The target is the catalytic subunit of bacterial molybdopterin synthase.

Target sequence: MEEIYVQITTDEISLEDAIMRVKSPNHGAIDLFIGVVRNNHDGREVSRITYDAHEKLAKRSLADICRKAMGFWPNTRYAVLHYKGELPVGGTSIVIAASSPHRAESFESCRYVIEEIKLRAPIWKKEHYLEGKSEWLPGHSLRYDAGYATELCCGKCCGEKHG

Starting binder sequence: MTEKEKKEKKKIQKKFEEVKKSFMEEADNSDEISEELMKEMLKVLKELAKEMLKYPGEGYNPYPF

Backbone model:
């Protein structure tokens, strides 16, 4: 389907490719989401991430999500490119482009696609943490114990996750 | 991390890898994997990933971003 472009790639993701895939003469809006590897997750310091996916199945899932989005927002085009392999902090893990005649639909459909991918796509990330750093930080001991994180709170982490 | 905790984490991690491998093999051996089977296997993998997050060190995050 020409309106939907999905790719799982081991190469660096091209923003220009995503944009070109969703351009249309009657579309005046393009919205982009760019997922980037952060240096932390839930108070843990991340050194790098490995992404894994079954390419055929992941592409099917991504395309199904975009097709459902087109049911809600008819005149839309989508490009979803996801990285597979190892990425350092700052690496681009996913690009989502959504285009539509007017801006409201591009924001809405892009957000819908993002959220559905998070819930349903068969793509996994393995996070590699700097475990020793939390125990060995004379100069970085101000990173605090988890007490402050608990106080900000998320009830999910209470008690059960102590090592 | 205690030795007991290391053993438990490795057990969960191994189970995760085994279920993921079965899922990948099913997807390879069939032109169509049912939507219901896909949902069930993803649910199992997400729960195992959440359990692994109880322990420090490497782990699978249930969300792709």
């Amino acid at each position: 389907m020409e309106e939907i472009y999905v790719q799982i790639t081991t190469d660096e993701i091209s923003l220009e490719d995503a944009i070109m895939r969703v351009k249309s003469p009657n579309h005046g809006a393009i919205d982009l989401f760019i997922g980037v590897v952060r240096n932390n997750h839930d108070g843990r310091e991340v050194s790098r991430i490995t992404y894994d996916a079954h390419e055929k199945l992941a592409k099917r899932s991504l395309a199904d999500i975009c097709r459902k989005a087109m049911g809600f927002w008819p005149n839309t085009r989508y490009a979803v490119l996801h990285y597979k392999g190892e990425l350092p902090v700052g690496g681009t893990s996913i690009v989502i482009a959504a285009s539509s005649p007017h801006r409201a639909e591009s924001f809405e459909s892009c957000r819908y696609v993002i959220e559905e991918i998070k819930l349903r796509a068969p793509i996994w990330k393995k996070e590699h943490y700097l475990e020793g750093k939390s125990e060995w930080l004379p100069g970085h001991s101000l990173r605090y114990d988890a007490g402050y994180a608990t106080e900000l709170c998320c009830g999910k982490c209470c008690g059960e996750k102590h090592g | 991390m205690t030795e007991k905790e290391k053993k438990e984490k490795k057990k969960i991690q191994k189970k995760f890898e085994e279920v993921k491998k079965s899922f990948m093999e099913e997807a390879d051996n069939s032109d169509e994997i049912s939507e219901e089977l896909m949902k069930e296997m993803l649910k199992v993998l997400k729960e195992l990933a959440k359990e692994m997050l109880k322990y420090p060190g490497e782990g699978y995050n249930p969300y792709p971003f």

All structures and binding changes described here are computed predictions, not measurements.

The first design swaps in D28H and G59A, and the predicted binding verdict is neutral. Binder position 28 lies in the first helix and position 59 in the strand. Neither the starting binder nor this variant can be placed reliably on the target, so there are no contacts to compare. The starting sequence remains the template, the best design so far and the one on which the next swaps are made.

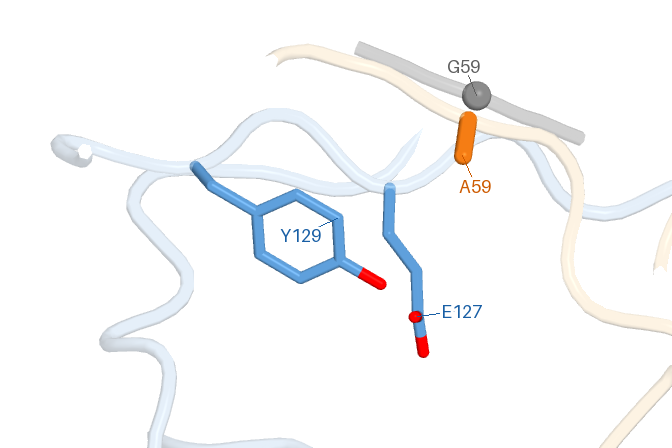
G59A near target E127 and Y129, with the old side chain in gray, the new one in orange and target residues in blue. Dashes in these pictures mark polar contacts in a single prediction; the discussion ignores those that don't recur across predictions.

With K46R and E58D, the model reports improved binding, and a credible pose appears. R46, in the binder's second helix, hydrogen-bonds to the backbone of target L119. D58, in a loop, rests against target H128 and hydrogen-bonds to it and to the backbone of target Y129. Arginine's reach and aspartate's shorter side chain may each position a polar group well, though their effects cannot be separated. Both enter the template.

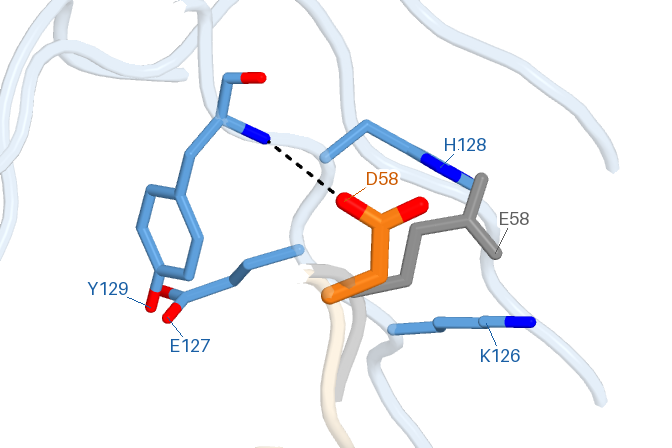
E58D beside target K126, E127, H128 and Y129.

The variant with E35Q and L42F seems, by prediction, to bind less strongly than the template. Both positions are in the second helix, where E35 forms salt bridges with target K68 and R120, and L42 lies against target R120 and P122. The variant has no dependable pose. Lost charge, extra bulk or both could be responsible, and neither swap is kept.

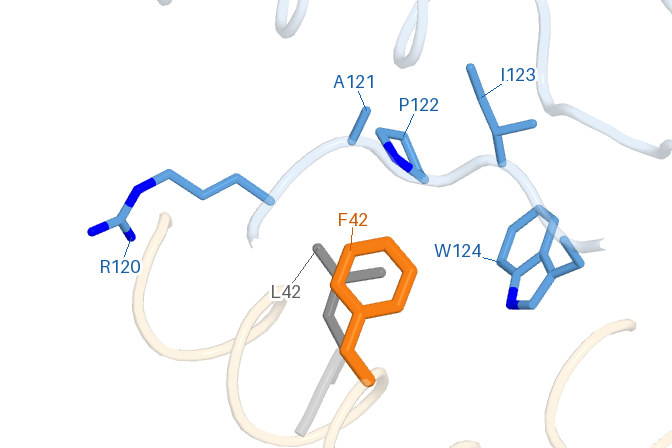
L42F alongside the target stretch from R120 to W124.

Swapping in K39Q and G59Q produces tighter predicted binding than the template's. In the second helix, K39 holds a positive charge close to target R120, whereas neutral Q39 nestles against that arginine and hydrogen-bonds to its backbone, plausibly relieving repulsion. In the strand, Q59 keeps the backbone hydrogen bond to target E127 and adds contact with target Y129.

The pose also shifts. Binder M24 now meets target A53, binder M38 meets target P122, and binder E32 forms a salt bridge with target R60, while binder N61 loses its contacts with target H41 and E127. This design becomes the template.

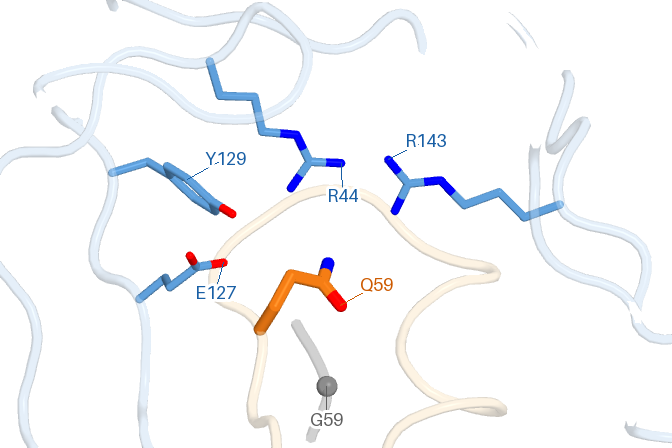
G59Q with target R44, E127, Y129 and R143.

With P56Y, predicted binding goes down. The binder's loop proline only grazes target R44, while tyrosine hydrogen-bonds to target E135 and leans on target P138. But the pose moves, separating binder D58 from target K126, binder Q59 from target Y129, and binder P64 from target Y51. The new contacts apparently do not repay those losses, so the template stands.

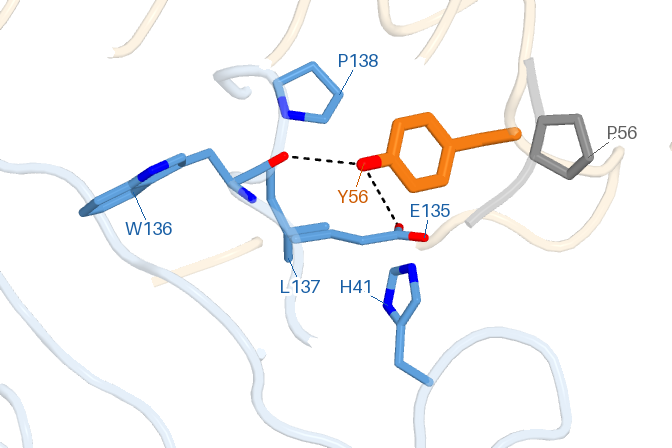
P56Y near target H41, E135 and P138, with the old binder overlaid on the new pose.

For N61Y and P62V, both in the strand, the predicted verdict is favorable. Y61 retains asparagine's backbone pairing and packing with target K125, and adds packing against target H41 and E127 and hydrogen bonds to target H41 and Y129. A broad ring with a polar tip seems suited to these polar neighbors. V62 settles against target W124, which proline only brushes.

Binder Y63 also gains a backbone hydrogen bond with target I123, perhaps because valine suits an extended strand better than proline. Binder E32 loses its salt bridge to target R60, and binder P64 its hydrogen bond to target Y51. Both swaps are carried forward.

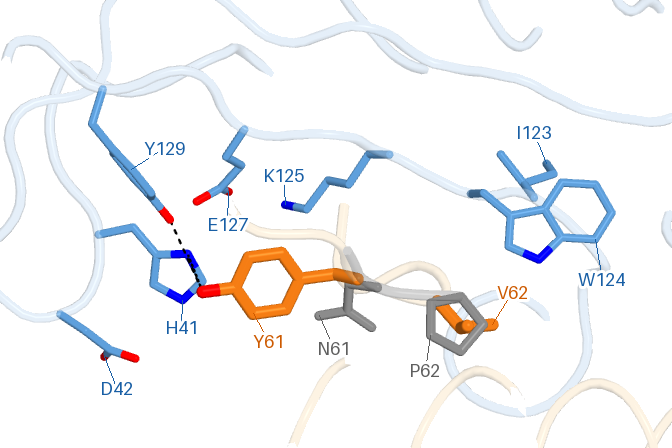
N61Y and P62V among target H41, W124, K125, E127 and Y129.

For L45I with F65Y, the model returns impaired binding. At position 45 in the second helix, either side chain contacts target W124. The bigger change is at the binder's last residue: F65 sits among target F33, I94, I114 and K118, whereas Y65 gives up that packing for a backbone hydrogen bond to target K125. A hydroxyl may be unwelcome in this largely nonpolar pocket. Binder D58 and Y60 gain polar contacts with target K126, but the design is dropped.

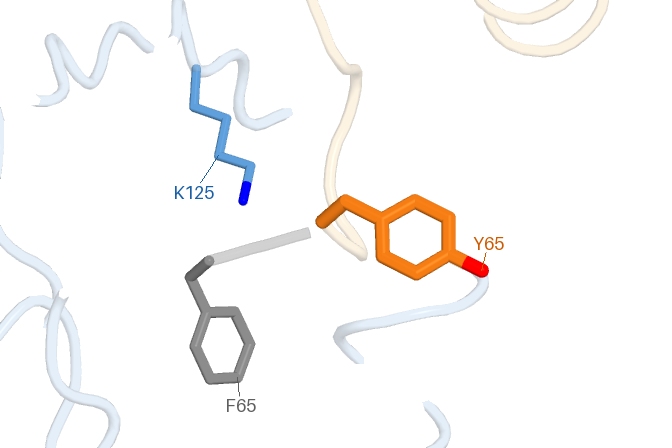
F65Y and target K125, with the old binder overlaid on the new pose.

It seems from the prediction that the L45N variant binds far less strongly than the template. Leucine rests against target W124, and with asparagine the binder no longer has a reliable placement. This lone swap suggests that the second helix needs a nonpolar side chain facing the tryptophan ring. L45 stays.

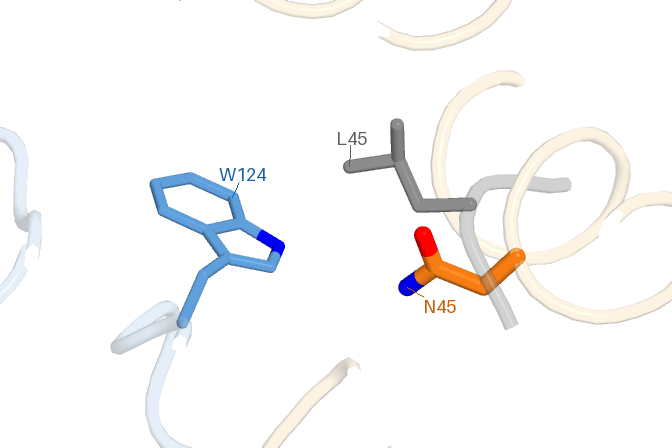
L45N next to target W124.

Y63G, compared with the template, produces tighter modelled binding. Tyrosine and glycine at this loop position make the same backbone hydrogen bond with target I123, so the contacts do not explain the gain. Glycine's small size or flexibility may help the binder's tail fit. G63 joins the template.

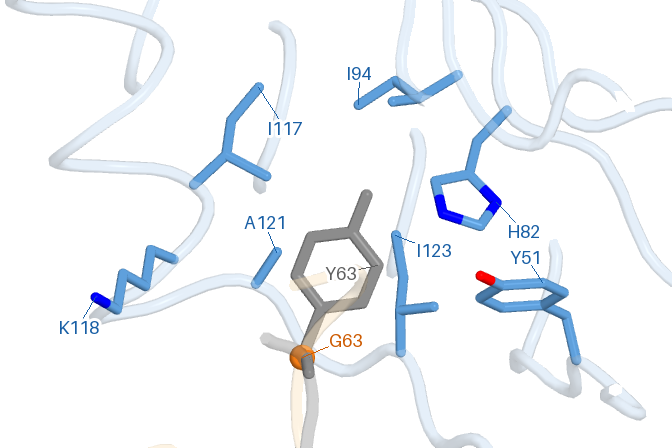
Y63G amid target Y51, H82, I117, K118 and I123.

When A27L, E32Y, P56W and P64M are made together, predicted binding falls steeply. In the template, A27 of the first helix sits against target H54. In the binder's loops, E32 skims target R60, P56 contacts target K133, and P64 fits against target H82 and I117. The variant cannot be placed with confidence. Larger side chains may crowd the interface, but no single swap can be blamed, and all are discarded.

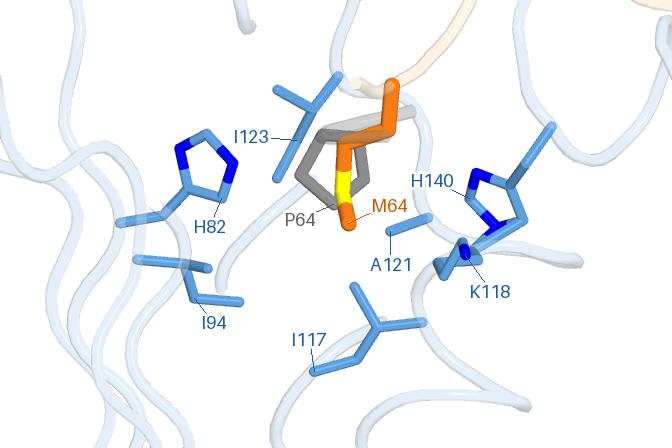
P64M near target H82, I94, I117 and I123.

Looking at F23W with R46Y, the computed verdict is strongly unfavorable. F23, in the first helix, touches target L57, P122 and W124, of which tryptophan keeps only L57. Binder R46 hydrogen-bonds to the backbone of target K118 and L119, while tyrosine finds no lasting partner. Nearby packing rearranges too: binder I33 replaces binder M38 against target L57, and binder F65 loses target I117. Either swap could be costly, and the template is unchanged.

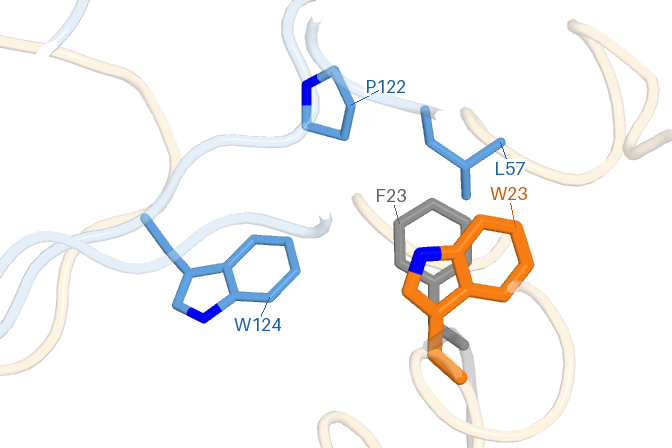
F23W with target L57, P122 and W124.

The model's answer for M24K and P56E is improved binding. In the first helix, M24 lies against target A53, H54 and W124. Lysine keeps the latter two contacts and adds a salt bridge to target D52, its long carbon chain apparently standing in for methionine while its tip supplies charge. In the loop, E56 gives up proline's contact with target K133 and makes no steady one of its own. K24 is thus the likelier contributor, though it is not tested alone. Both swaps are kept.

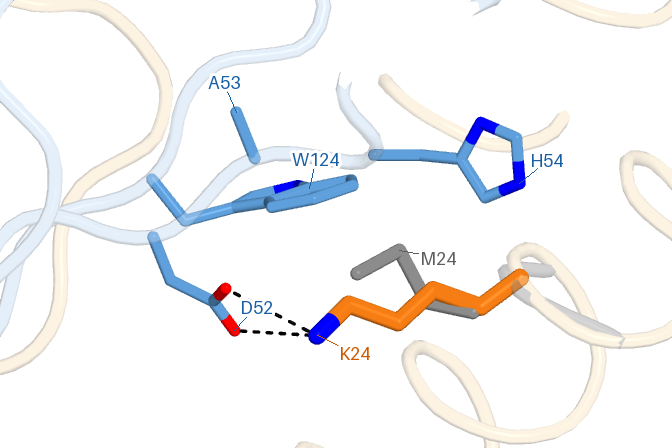
M24K beside target D52, A53, H54 and W124.

The design with M38D and G63Q is expected to bind far less strongly than the template. M38, in the second helix, covers target L57 and P122, and binder G63 pairs with the backbone of target I123. No trustworthy pose survives the swaps. Aspartate would put a charge against a nonpolar patch, and glutamine would return a side chain to a position where glycine outperforms tyrosine. Either could hurt, and neither is retained.

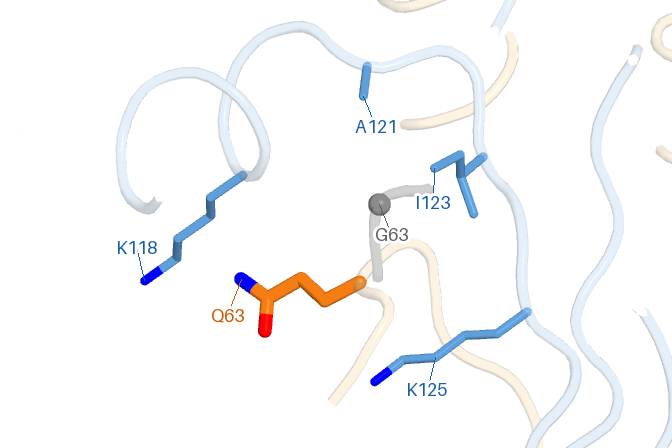
G63Q near target K118, A121, I123 and K125, with the variant overlaid on the earlier design's pose.

F16I and Q59H together produce looser predicted binding than the template's. In the first helix, F16 has only a glancing contact with target W124, and isoleucine has no steady one. In the strand, H59 preserves the backbone bond to target E127 and the packing with target Y129, and trades packing with target R44 for a hydrogen bond. Binder D58 gains a salt bridge to target K126, but binder K24 loses both target D52 and W124, which may matter more. The template stays.

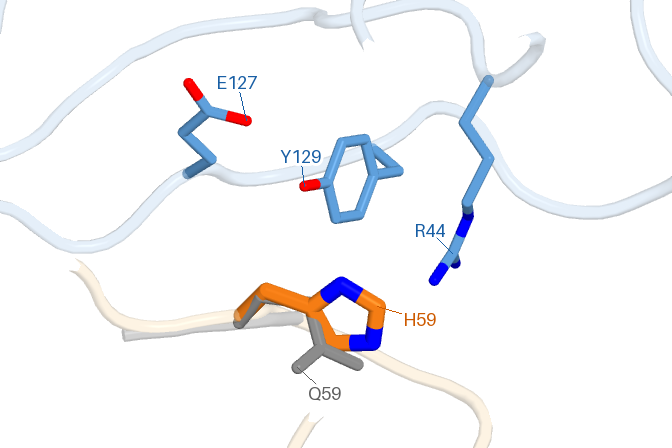
Q59H with target R44, E127 and Y129.

With D28E and Y61R, computed binding goes down. In the first helix, E28 keeps the hydrogen bond to target H54 and adds packing there. Binder R61 keeps tyrosine's partners and adds salt bridges to target D42 and E127 and a hydrogen bond to target Y129. The visible loss is binder V62's contact with target W124, so the contacts explain this result poorly. Extra polar pairings do not guarantee a gain, and both swaps are left behind.

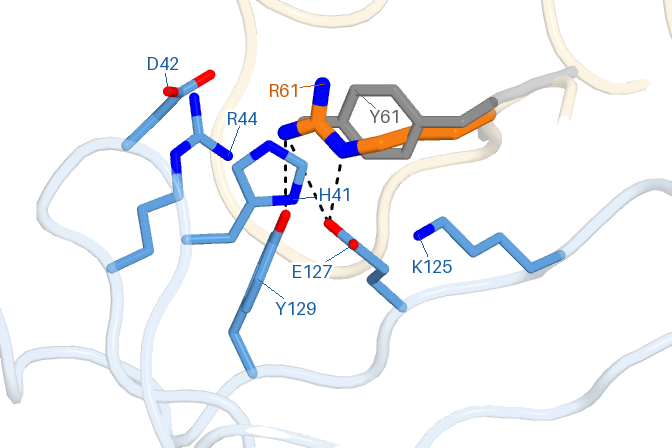
Y61R among target H41, D42, K125, E127 and Y129.

A binder with K24M and Y61N, which restore two starting residues, is a weaker predicted hit than the template. M24 regains target A53 but forfeits the salt bridge to target D52. N61 holds on to target K125 but lets go of target H41 and E127. Binder V62 also loses target W124, and binder F65 loses target I94 and I117. This agrees with the earlier gains without separating the two positions, and K24 and Y61 remain.

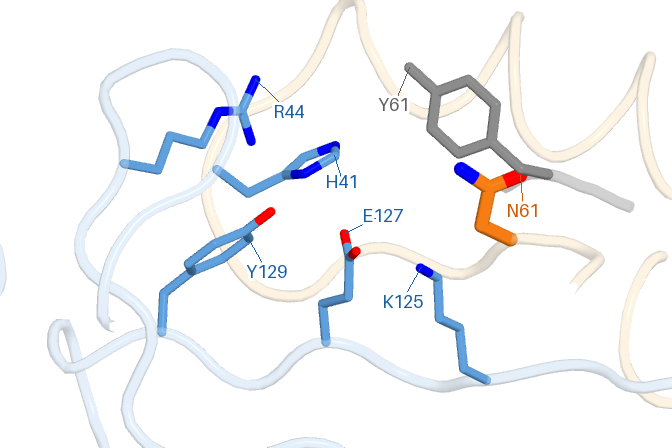
Y61N near target H41, K125, E127 and Y129.

For K15R, S30D, L37Y and M38V, the predicted verdict is favorable. Binder positions 15 (first helix), 30 (loop) and 37 (second helix) have no persistent target contact before or after. V38 stays nonpolar and keeps target L57, though it no longer reaches target P122.

Elsewhere, binder D31 gains a salt bridge with target K56, and binder K24 gains a backbone hydrogen bond to target H54 while nearing the like charge of target K84. Binder F23 loses target P122. The benefit may come from a small reseating of the helices, but cannot be assigned to one swap. All four enter the template.

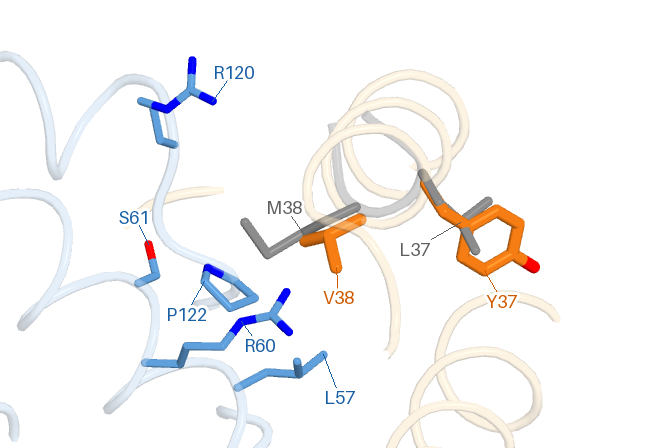
M38V and L37Y near target L57, R60, R120 and P122.

For A27T with Y61K, the model predicts impaired binding. In the first helix, T27 keeps target L57 and hydrogen-bonds to target H54, but lacks alanine's backbone bond to target K56. Binder K24 and D28 lose their own hydrogen bonds to that histidine, although binder F23 gains packing with it and with target P122. Binder K61, like arginine before it, adds salt bridges to target D42 and E127 without a net benefit to the design. Disturbance around the histidine or loss of the tyrosine ring could account for this, and neither swap is adopted.

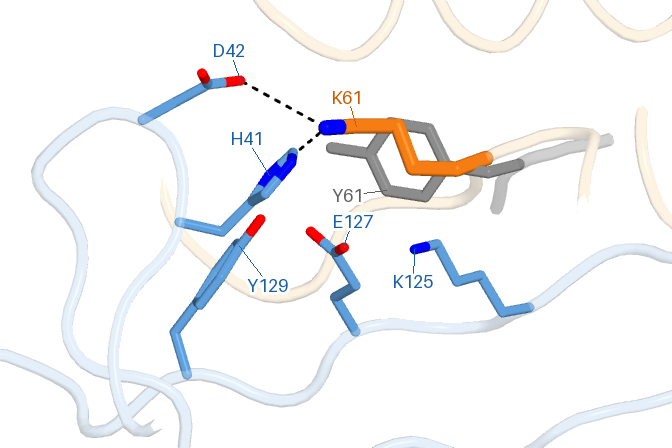
Y61K with target H41, D42, K125, E127 and Y129.

The best design overall is the template that took in K15R, S30D, L37Y and M38V. It also carries M24K, K39Q, K46R, P56E, E58D, G59Q, N61Y, P62V and Y63G. It has a confidently modelled interface and is predicted to bind far better than the starting binder.

Final binder sequence: MTEKEKKEKKKIQKRFEEVKKSFKEEADNDDEISEEYVQEMLKVLRELAKEMLKYEGDQYYVGPF

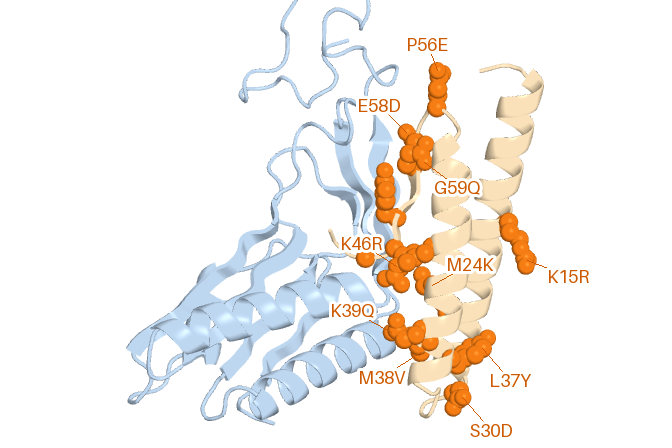
The final complex, with the target in pale blue, the binder in pale orange and side chains that differ from the start as orange spheres.

Against this target, the predictions favor a nonpolar helical face, made of binder F23, A27, V38, L42 and L45, over target L57, P122 and W124. Around it they favor complementary charges: binder K20 and K24 for target D52, binder D31 for target K56, and binder E35 for target R60 and R120. Neutral Q39 and long R46 on the binder supply hydrogen bonds to the target backbone.

They also favor backbone pairing of binder Q59, Y61 and G63 with target E127, K125 and I123. Along this stretch the preferred designs have aspartate at 58, tyrosine at 61, valine at 62 and glycine at 63. The binder then ends with P64 and F65, the phenylalanine filling the pocket lined by target F33, I94, I114 and I117.

Single swaps argue against polar asparagine at binder position 45 and tyrosine at 56 or 63. With less certainty, because the swaps come in groups, the predictions also disfavor added bulk at 23, 27, 42 or 64, loss of the negative charge at 35, an acid at 38, a positive charge at 39 or 61, and a hydroxyl on the ring at 65.